Biochemist: A phenylalanine juts from a helix at this site on an LSM domain-containing protein from Lentilactobacillus, and the binder is an antibody Fv.

The target: MTTTSSQFISVLMKAFLHKQMVSVELTDSHLSGSVIGIRDSQLFLQTLDKQITKIPLDQIKSAKVL

The starting Fv: VH: EVQLVESGGGLVQPGGSLRLSCAASGFTFSSYSMSWVRQAPGKGLEWVSLITSDIDITYYADSVKGRFTISRDNSKNTLYLQMNSLRAEDTAVYYCARLASGSGSSAFDVWGQGTLVTVSS VL: DIQMTQSPSSLSASVGDRVTITCQASQDIDSYLNWYQQKPGKAPKLLIYDASTLHTGVPSRFSGSGSGTDFTFTISSLQPEDIATYYCQQVLNISLTFGQGTKVEIK

In silico complex, binder last:
Amino acid sequence: MTTTSSQFISVLMKAFLHKQMVSVELTDSHLSGSVIGIRDSQLFLQTLDKQITKIPLDQIKSAKVL
Amino acid sequence: EVQLVESGGGLVQPGGSLRLSCAASGFTFSSYSMSWVRQAPGKGLEWVSLITSDIDITYYADSVKGRFTISRDNSKNTLYLQMNSLRAEDTAVYYCARLASGSGSSAFDVWGQGTLVTVSS
Amino acid sequence: DIQMTQSPSSLSASVGDRVTITCQASQDIDSYLNWYQQKPGKAPKLLIYDASTLHTGVPSRFSGSGSGTDFTFTISSLQPEDIATYYCQQVLNISLTFGQGTKVEIK
């Protein structure tokens, strides 16, 4: 539920503040990039191709700082 | 040469509104997250709000959520704080600060001189 | 929110004394801690980031140490121009909490 989503927020906010790259695991894929921020329960991630992708927090299975 | 200059402070009655500005110069303003930090007379520093550099994603301290709105105009190198529903406890010097971030660290490395907001009947 | 508690709230020392200020976080913040100096009537100035790294141009008499929850800021030999209030700040999360400050005076 919301508890599962919230366990990644501290890692992602740390990465945002310190401009650290992250890897996020989704159902069938991984995305890596720079955290732009979190808003409305969505992660805004800028991937290496400079595109900004919005990822709902509840779709994230794991997140780690690279 | 890097400089932040706040303006717009003043005396306002409780329930009133005020808009602060912060003029930036000497650096690429659009590349930095920017923040407001306040200090009540004789008291310590309190973080108020932050706005990101790439998309305008905003964060607020609980004490000002719903009442204050941070914004920026990159074409004018200016940061703003719209303060509504002001209370006596909002009385403070308001500082504009630049967030320097990189390689696992961040800090407010540039500060303006501050602008005083007094909320009093 | 992460609370930051500084000790002492104020101190008086003589020129040349070693001054030590501590900062305690309510939870583990790794090394995500900064120190600022604020002279009377002036804006704060960054001294130390990442717990122990001196910001450019900061005199070497200033130092910081610690990690986790307990941090120490030291002025190795107090100078008259060091009269100020010193603040720690956690930067682990977006609450960006400052300590309450430590006022340093010359006796």

How do they meet?

Structural biologist: Numbering each chain sequentially, that phenylalanine is F16. Heavy CDR-H2 covers it and the target's strand residues I36 and F44, while CDR-H3 and the light chain gather around the target's M13, K14, L17 and H18. Every structure and outcome here is computed, with nothing measured in a lab. Each candidate is compared with the parent, the best design so far.

Biochemist: What consequence does heavy L50I+S101N+G104T have for binding?

Structural biologist: It is predicted to weaken. In the parent, heavy L50 rests against the target's F16, S101 grazes K19, and G104 hydrogen-bonds to H18, backbone to backbone. The candidate has no reliable placement, so I can't single out a change.

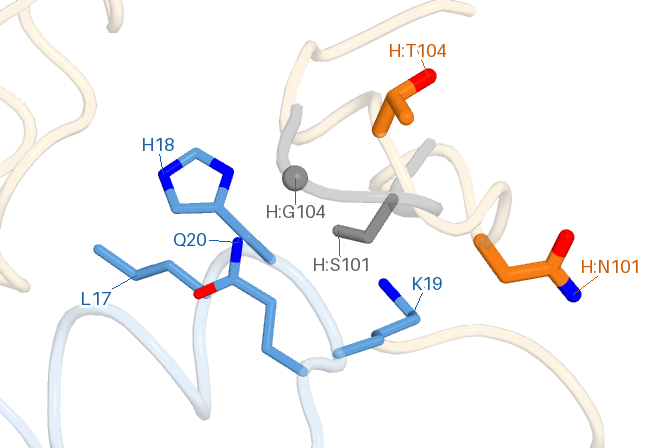
Heavy S101N+G104T near the target's L17, H18, K19 and Q20, with old side chains gray, new ones orange and target residues blue. In every panel, a dashed line is a polar contact in that particular model; a bond that most other predictions lack is treated as absent in the text.

Biochemist: What does heavy S101R+S105T+S106Y do?

Structural biologist: It greatly weakens predicted binding. Heavy S106 lies against the target's L17 and H18, hydrogen-bonding to the L17 backbone, while S101 and S105 only brush the target. Larger residues may crowd this loop, but the modelled complex is too uncertain to tell.

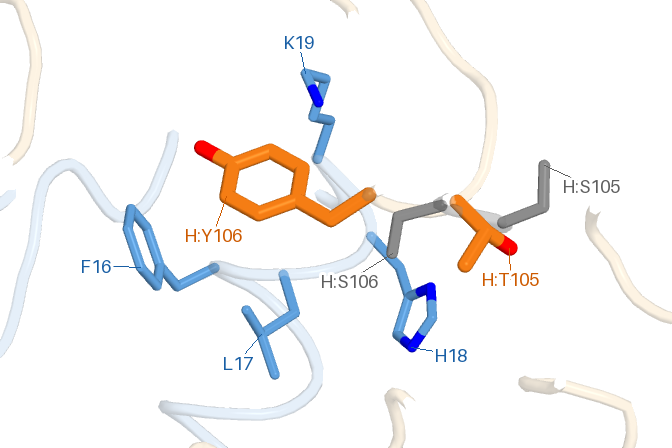
Heavy S105T+S106Y beside the target's F16 through K19.

Biochemist: Weaker or stronger with heavy L50V?

Structural biologist: Much weaker in the prediction, with no trustworthy pose. Valine is shorter and branches closer to the backbone, so it probably cannot meet the target's F16 as leucine does.

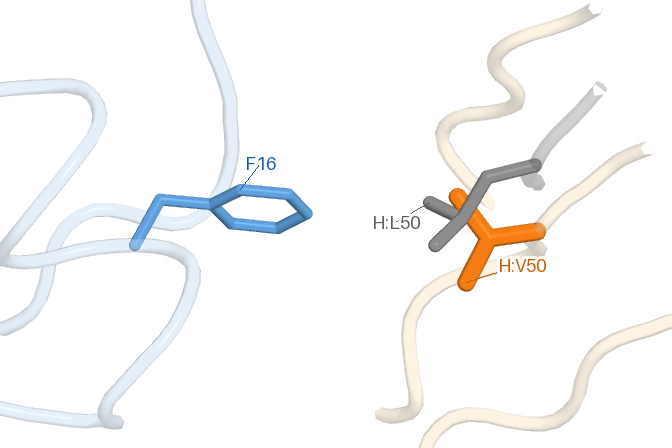
Heavy L50V beside the target's F16.

Biochemist: What follows from heavy T52M?

Structural biologist: Predicted binding weakens. Threonine here also touches the target's F16. The candidate's docking is uncertain, but methionine may be too long for the space.

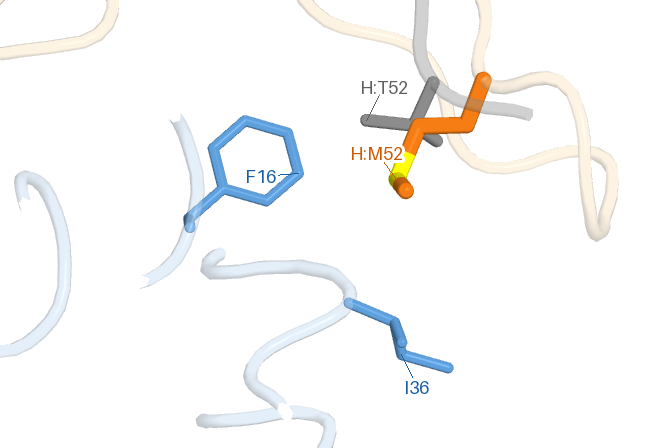
Heavy T52M with the target's F16 and I36.

Biochemist: What does light L92D do?

Structural biologist: It strengthens predicted binding. This CDR-L3 leucine merely leans on the target's K14, whereas aspartate forms a salt bridge with it. Pairing the charges likely explains the gain, and this becomes the parent.

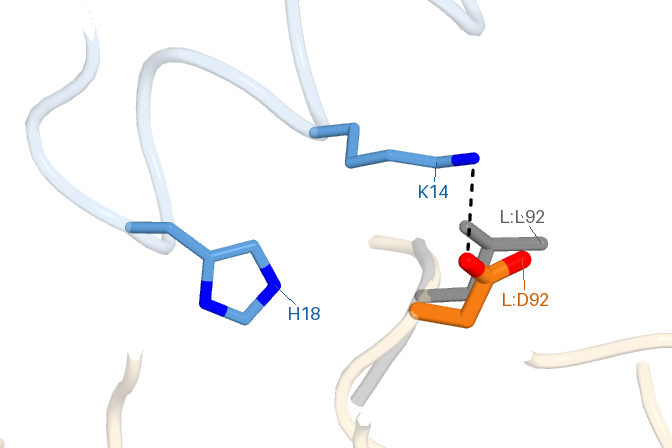
Light L92D near the target's K14 and H18.

Biochemist: Weaker or stronger with heavy S31N+I57Y+G104L?

Structural biologist: Far weaker, as computed. Heavy S31 skims the target's K19, I57 lies across G37, R39 and F44, and G104 bonds to the H18 backbone. All three grow, but without a dependable pose the cause stays open.

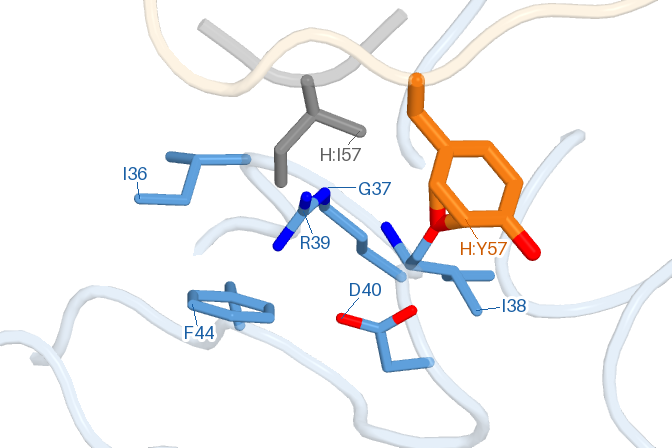
Heavy I57Y over the target's I36 through D40 and F44.

Biochemist: How does heavy T52S+S105T affect binding?

Structural biologist: It is predicted to strengthen. Serine keeps threonine's contact with the target's F16, and heavy T105 only grazes H18. Elsewhere, heavy Y59 gains contact with F16 and the S31 backbone bonds to K19, though I55 loses the target's I52. A smaller residue beside F16 may let the loops settle, but neither change is isolated. Both carry forward.

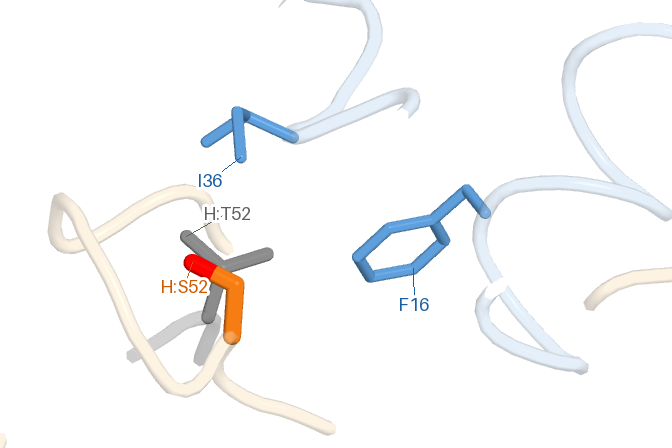
Heavy T52S with the target's F16 and I36.

Biochemist: What does heavy D54I+I55L with light V91S do?

Structural biologist: It strengthens modelled binding. Heavy I54 replaces a charge against the target's I36 with a hydrocarbon, plausibly a better match. Heavy L55 keeps I36 and F44, reaches the target's I52, and adds a backbone hydrogen bond to R39. Light S91 keeps valine's backbone bond to H18 but not its packing. Bonding to K19 shifts from heavy S31 to CDR-H3. I can't divide the credit, and all three join the parent.

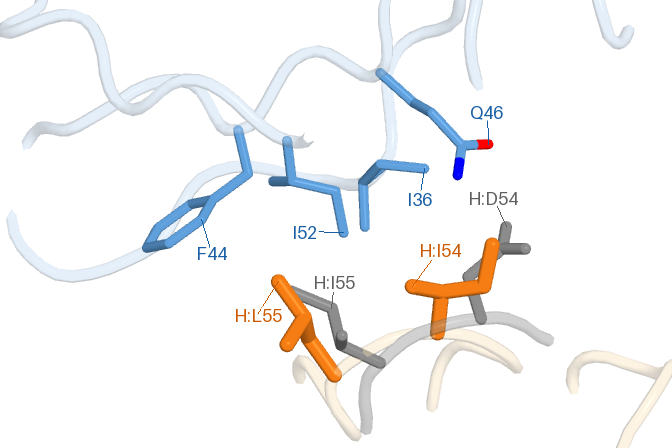
Heavy D54I+I55L against the target's I36, F44, Q46 and I52.

Biochemist: Weaker or stronger with light S91V+D92L?

Structural biologist: Weaker, by prediction. Valine regains its packing against the target's H18, but leucine gives up the salt bridge to K14, and a second one, from light D30, goes too. That fits the earlier gain from aspartate alone.

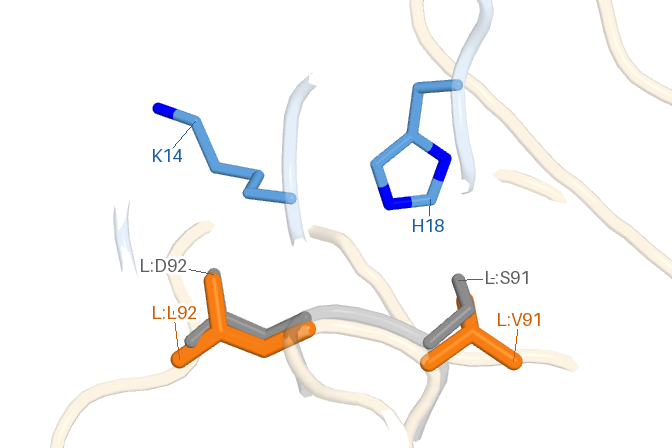
Light S91V+D92L beside the target's K14 and H18.

Biochemist: What consequence does heavy S53D have?

Structural biologist: Predicted binding becomes stronger. Serine has no lasting contact, while aspartate forms a salt bridge with the target's K19, the likely source of the gain. CDR-H3 adjusts, losing backbone bonds to K19 as heavy S101 and S106 bond to the L17 backbone. This is the new parent.

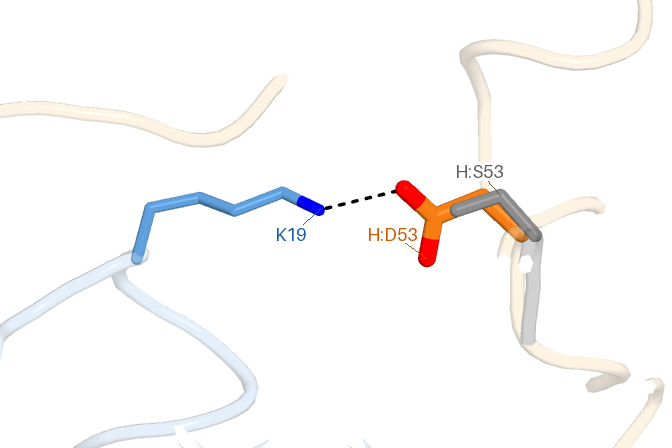
Heavy S53D with the target's K19.

Biochemist: What does heavy S52T+D53G with light Y32F do?

Structural biologist: It sharply weakens predicted binding. Threonine still touches the target's F16, and phenylalanine keeps tyrosine's contacts with K14 and H18. But glycine removes the K19 salt bridge, and heavy L50 slips off F16. Those losses are plausible causes, though the changes come together.

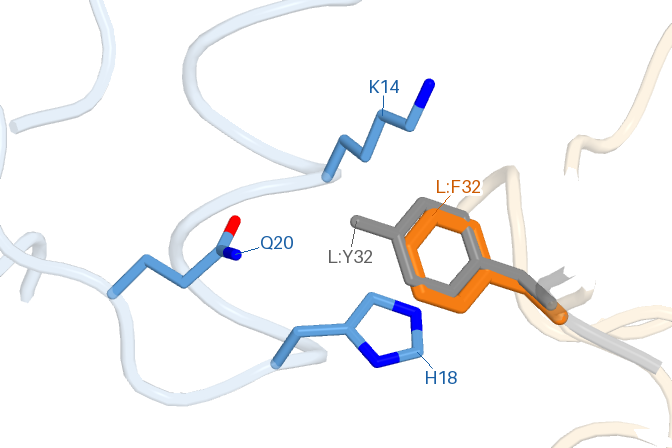
Light Y32F near the target's K14, H18 and Q20.

Biochemist: Weaker or stronger with light Y32T?

Structural biologist: Neither; the prediction is about the same. Threonine keeps the target's H18 and loses K14, which light D92 now nestles against. The ring seems dispensable, but the parent stays.

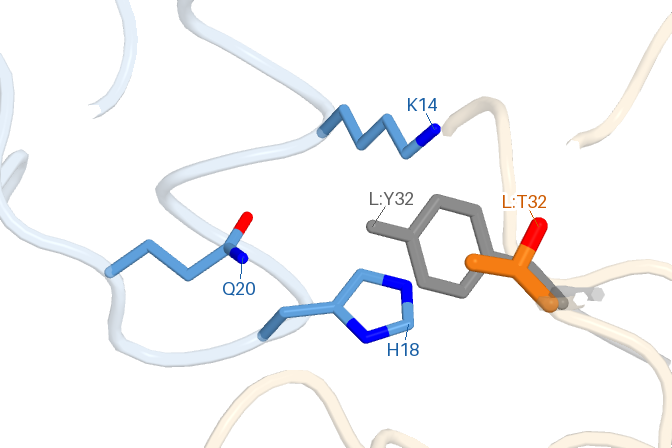
Light Y32T near the target's K14, H18 and Q20.

Biochemist: What follows from heavy I54F+G104N with light D92E?

Structural biologist: Predicted binding becomes far weaker. Heavy F54 keeps the target's I36 and reaches I52, which heavy L55 loses. Heavy N104 bonds to Q20 in place of glycine's bond to H18, and light E92 still pairs with K14. Crowding or losing glycine's flexibility could be responsible.

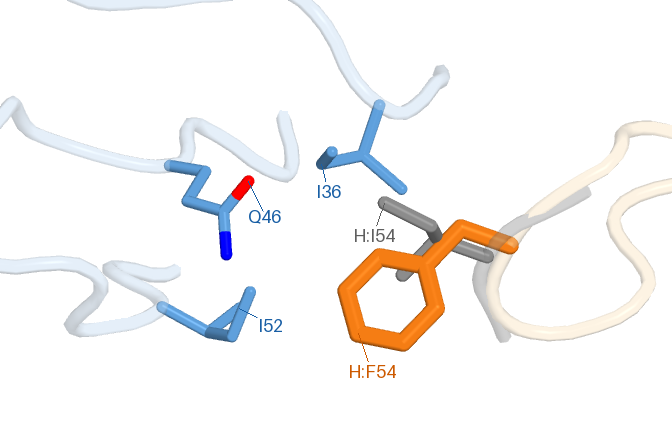
Heavy I54F with the target's I36, Q46 and I52.

Biochemist: What does heavy L55V+L99Y with light I94V do?

Structural biologist: It greatly weakens computed binding. Heavy V55 keeps leucine's partners, so most of the rearrangement is around the target's L17. Heavy Y99 presses against it and bonds to its backbone, where leucine only brushes it, while heavy S101 and S106 each lose an interaction with it. Light V94 keeps M13 but no longer reaches L17. Tyrosine's new contacts apparently don't compensate.

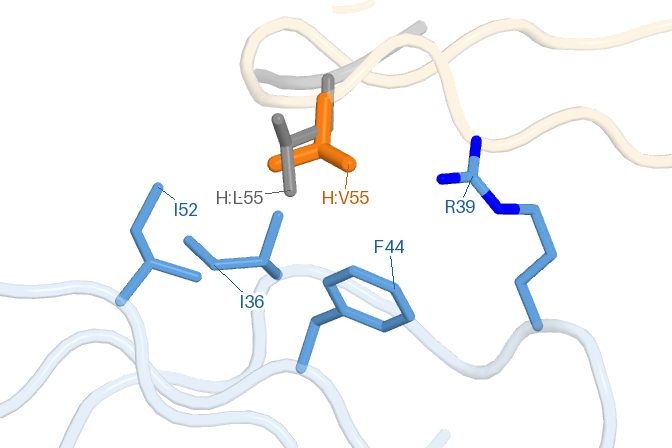
Heavy L55V against the target's I36, R39, F44 and I52.

Biochemist: Weaker or stronger with heavy L55A?

Structural biologist: Far weaker in the prediction, with no convincing placement. Leucine spans the target's I36, F44 and I52, and alanine is presumably too small to cover that hydrophobic patch.

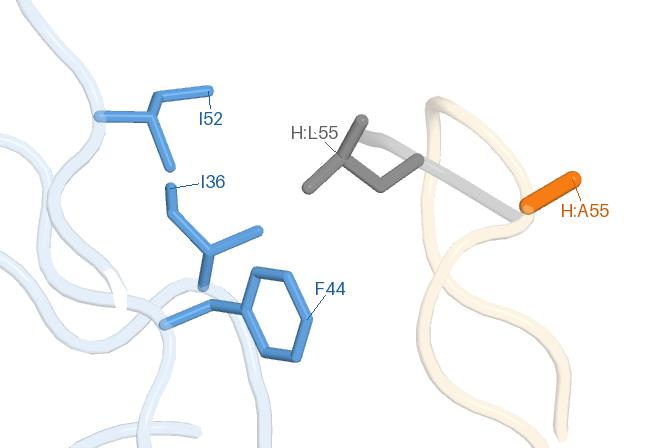
Heavy L55A, laid onto the parent's pose, with the target's I36, F44 and I52.

Biochemist: How does heavy S52N with light Y32K affect binding?

Structural biologist: It is predicted to become much weaker, and the pose is uncertain. Asparagine may crowd the target's F16 where serine fits, and lysine puts a positive charge where tyrosine meets K14 and H18. Either could do the damage.

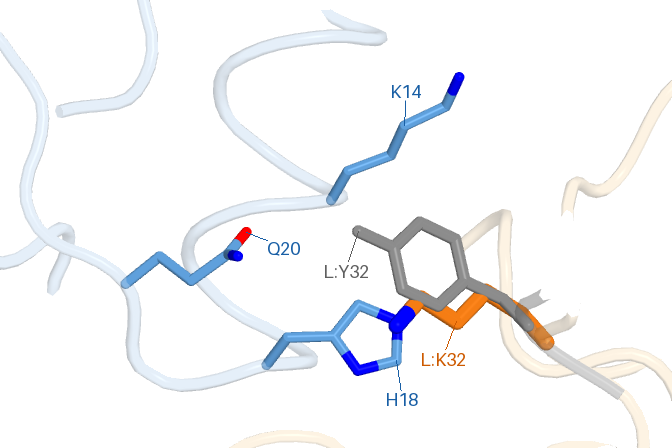
Light Y32K near the target's K14, H18 and Q20.

Biochemist: Which design is best overall?

Structural biologist: The one carrying heavy T52S+S53D+D54I+I55L+S105T and light V91S+L92D. Its predicted binding is far better than the start's, with a confidently modelled interface.

Its sequence: VH: EVQLVESGGGLVQPGGSLRLSCAASGFTFSSYSMSWVRQAPGKGLEWVSLISDILDITYYADSVKGRFTISRDNSKNTLYLQMNSLRAEDTAVYYCARLASGSGTSAFDVWGQGTLVTVSS VL: DIQMTQSPSSLSASVGDRVTITCQASQDIDSYLNWYQQKPGKAPKLLIYDASTLHTGVPSRFSGSGSGTDFTFTISSLQPEDIATYYCQQSDNISLTFGQGTKVEIK

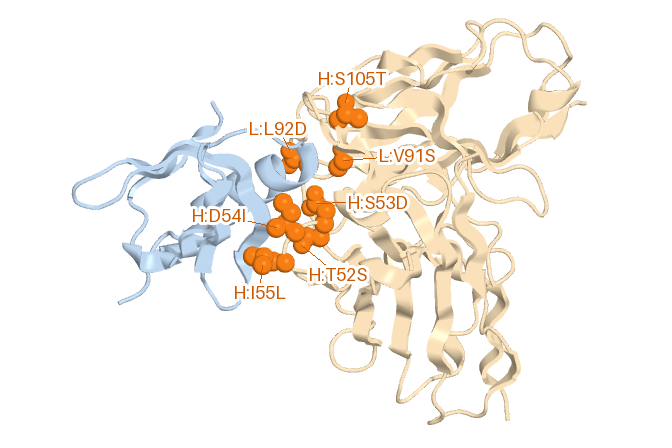
The final complex, target pale blue and binder pale orange, with side chains that differ from the start as orange spheres.

Biochemist: So what does this target want?

Structural biologist: The predictions favor acids facing its two lysines: aspartate at light 92 for K14 and at heavy 53 for K19. They favor leucine at heavy 55 over the target's I36, F44 and I52, flanked in the best design by isoleucines at heavy 54 and 57. Beside F16, they favor leucine at heavy 50 and a small residue at heavy 52. Light 32 can do without its ring.

They argue against valine at heavy 50, methionine at heavy 52 and alanine at heavy 55. More tentatively, since those changes never come alone, they favor keeping heavy S101, G104 and S106 small, so that CDR-H3 can hydrogen-bond closely to the target's L17 and H18.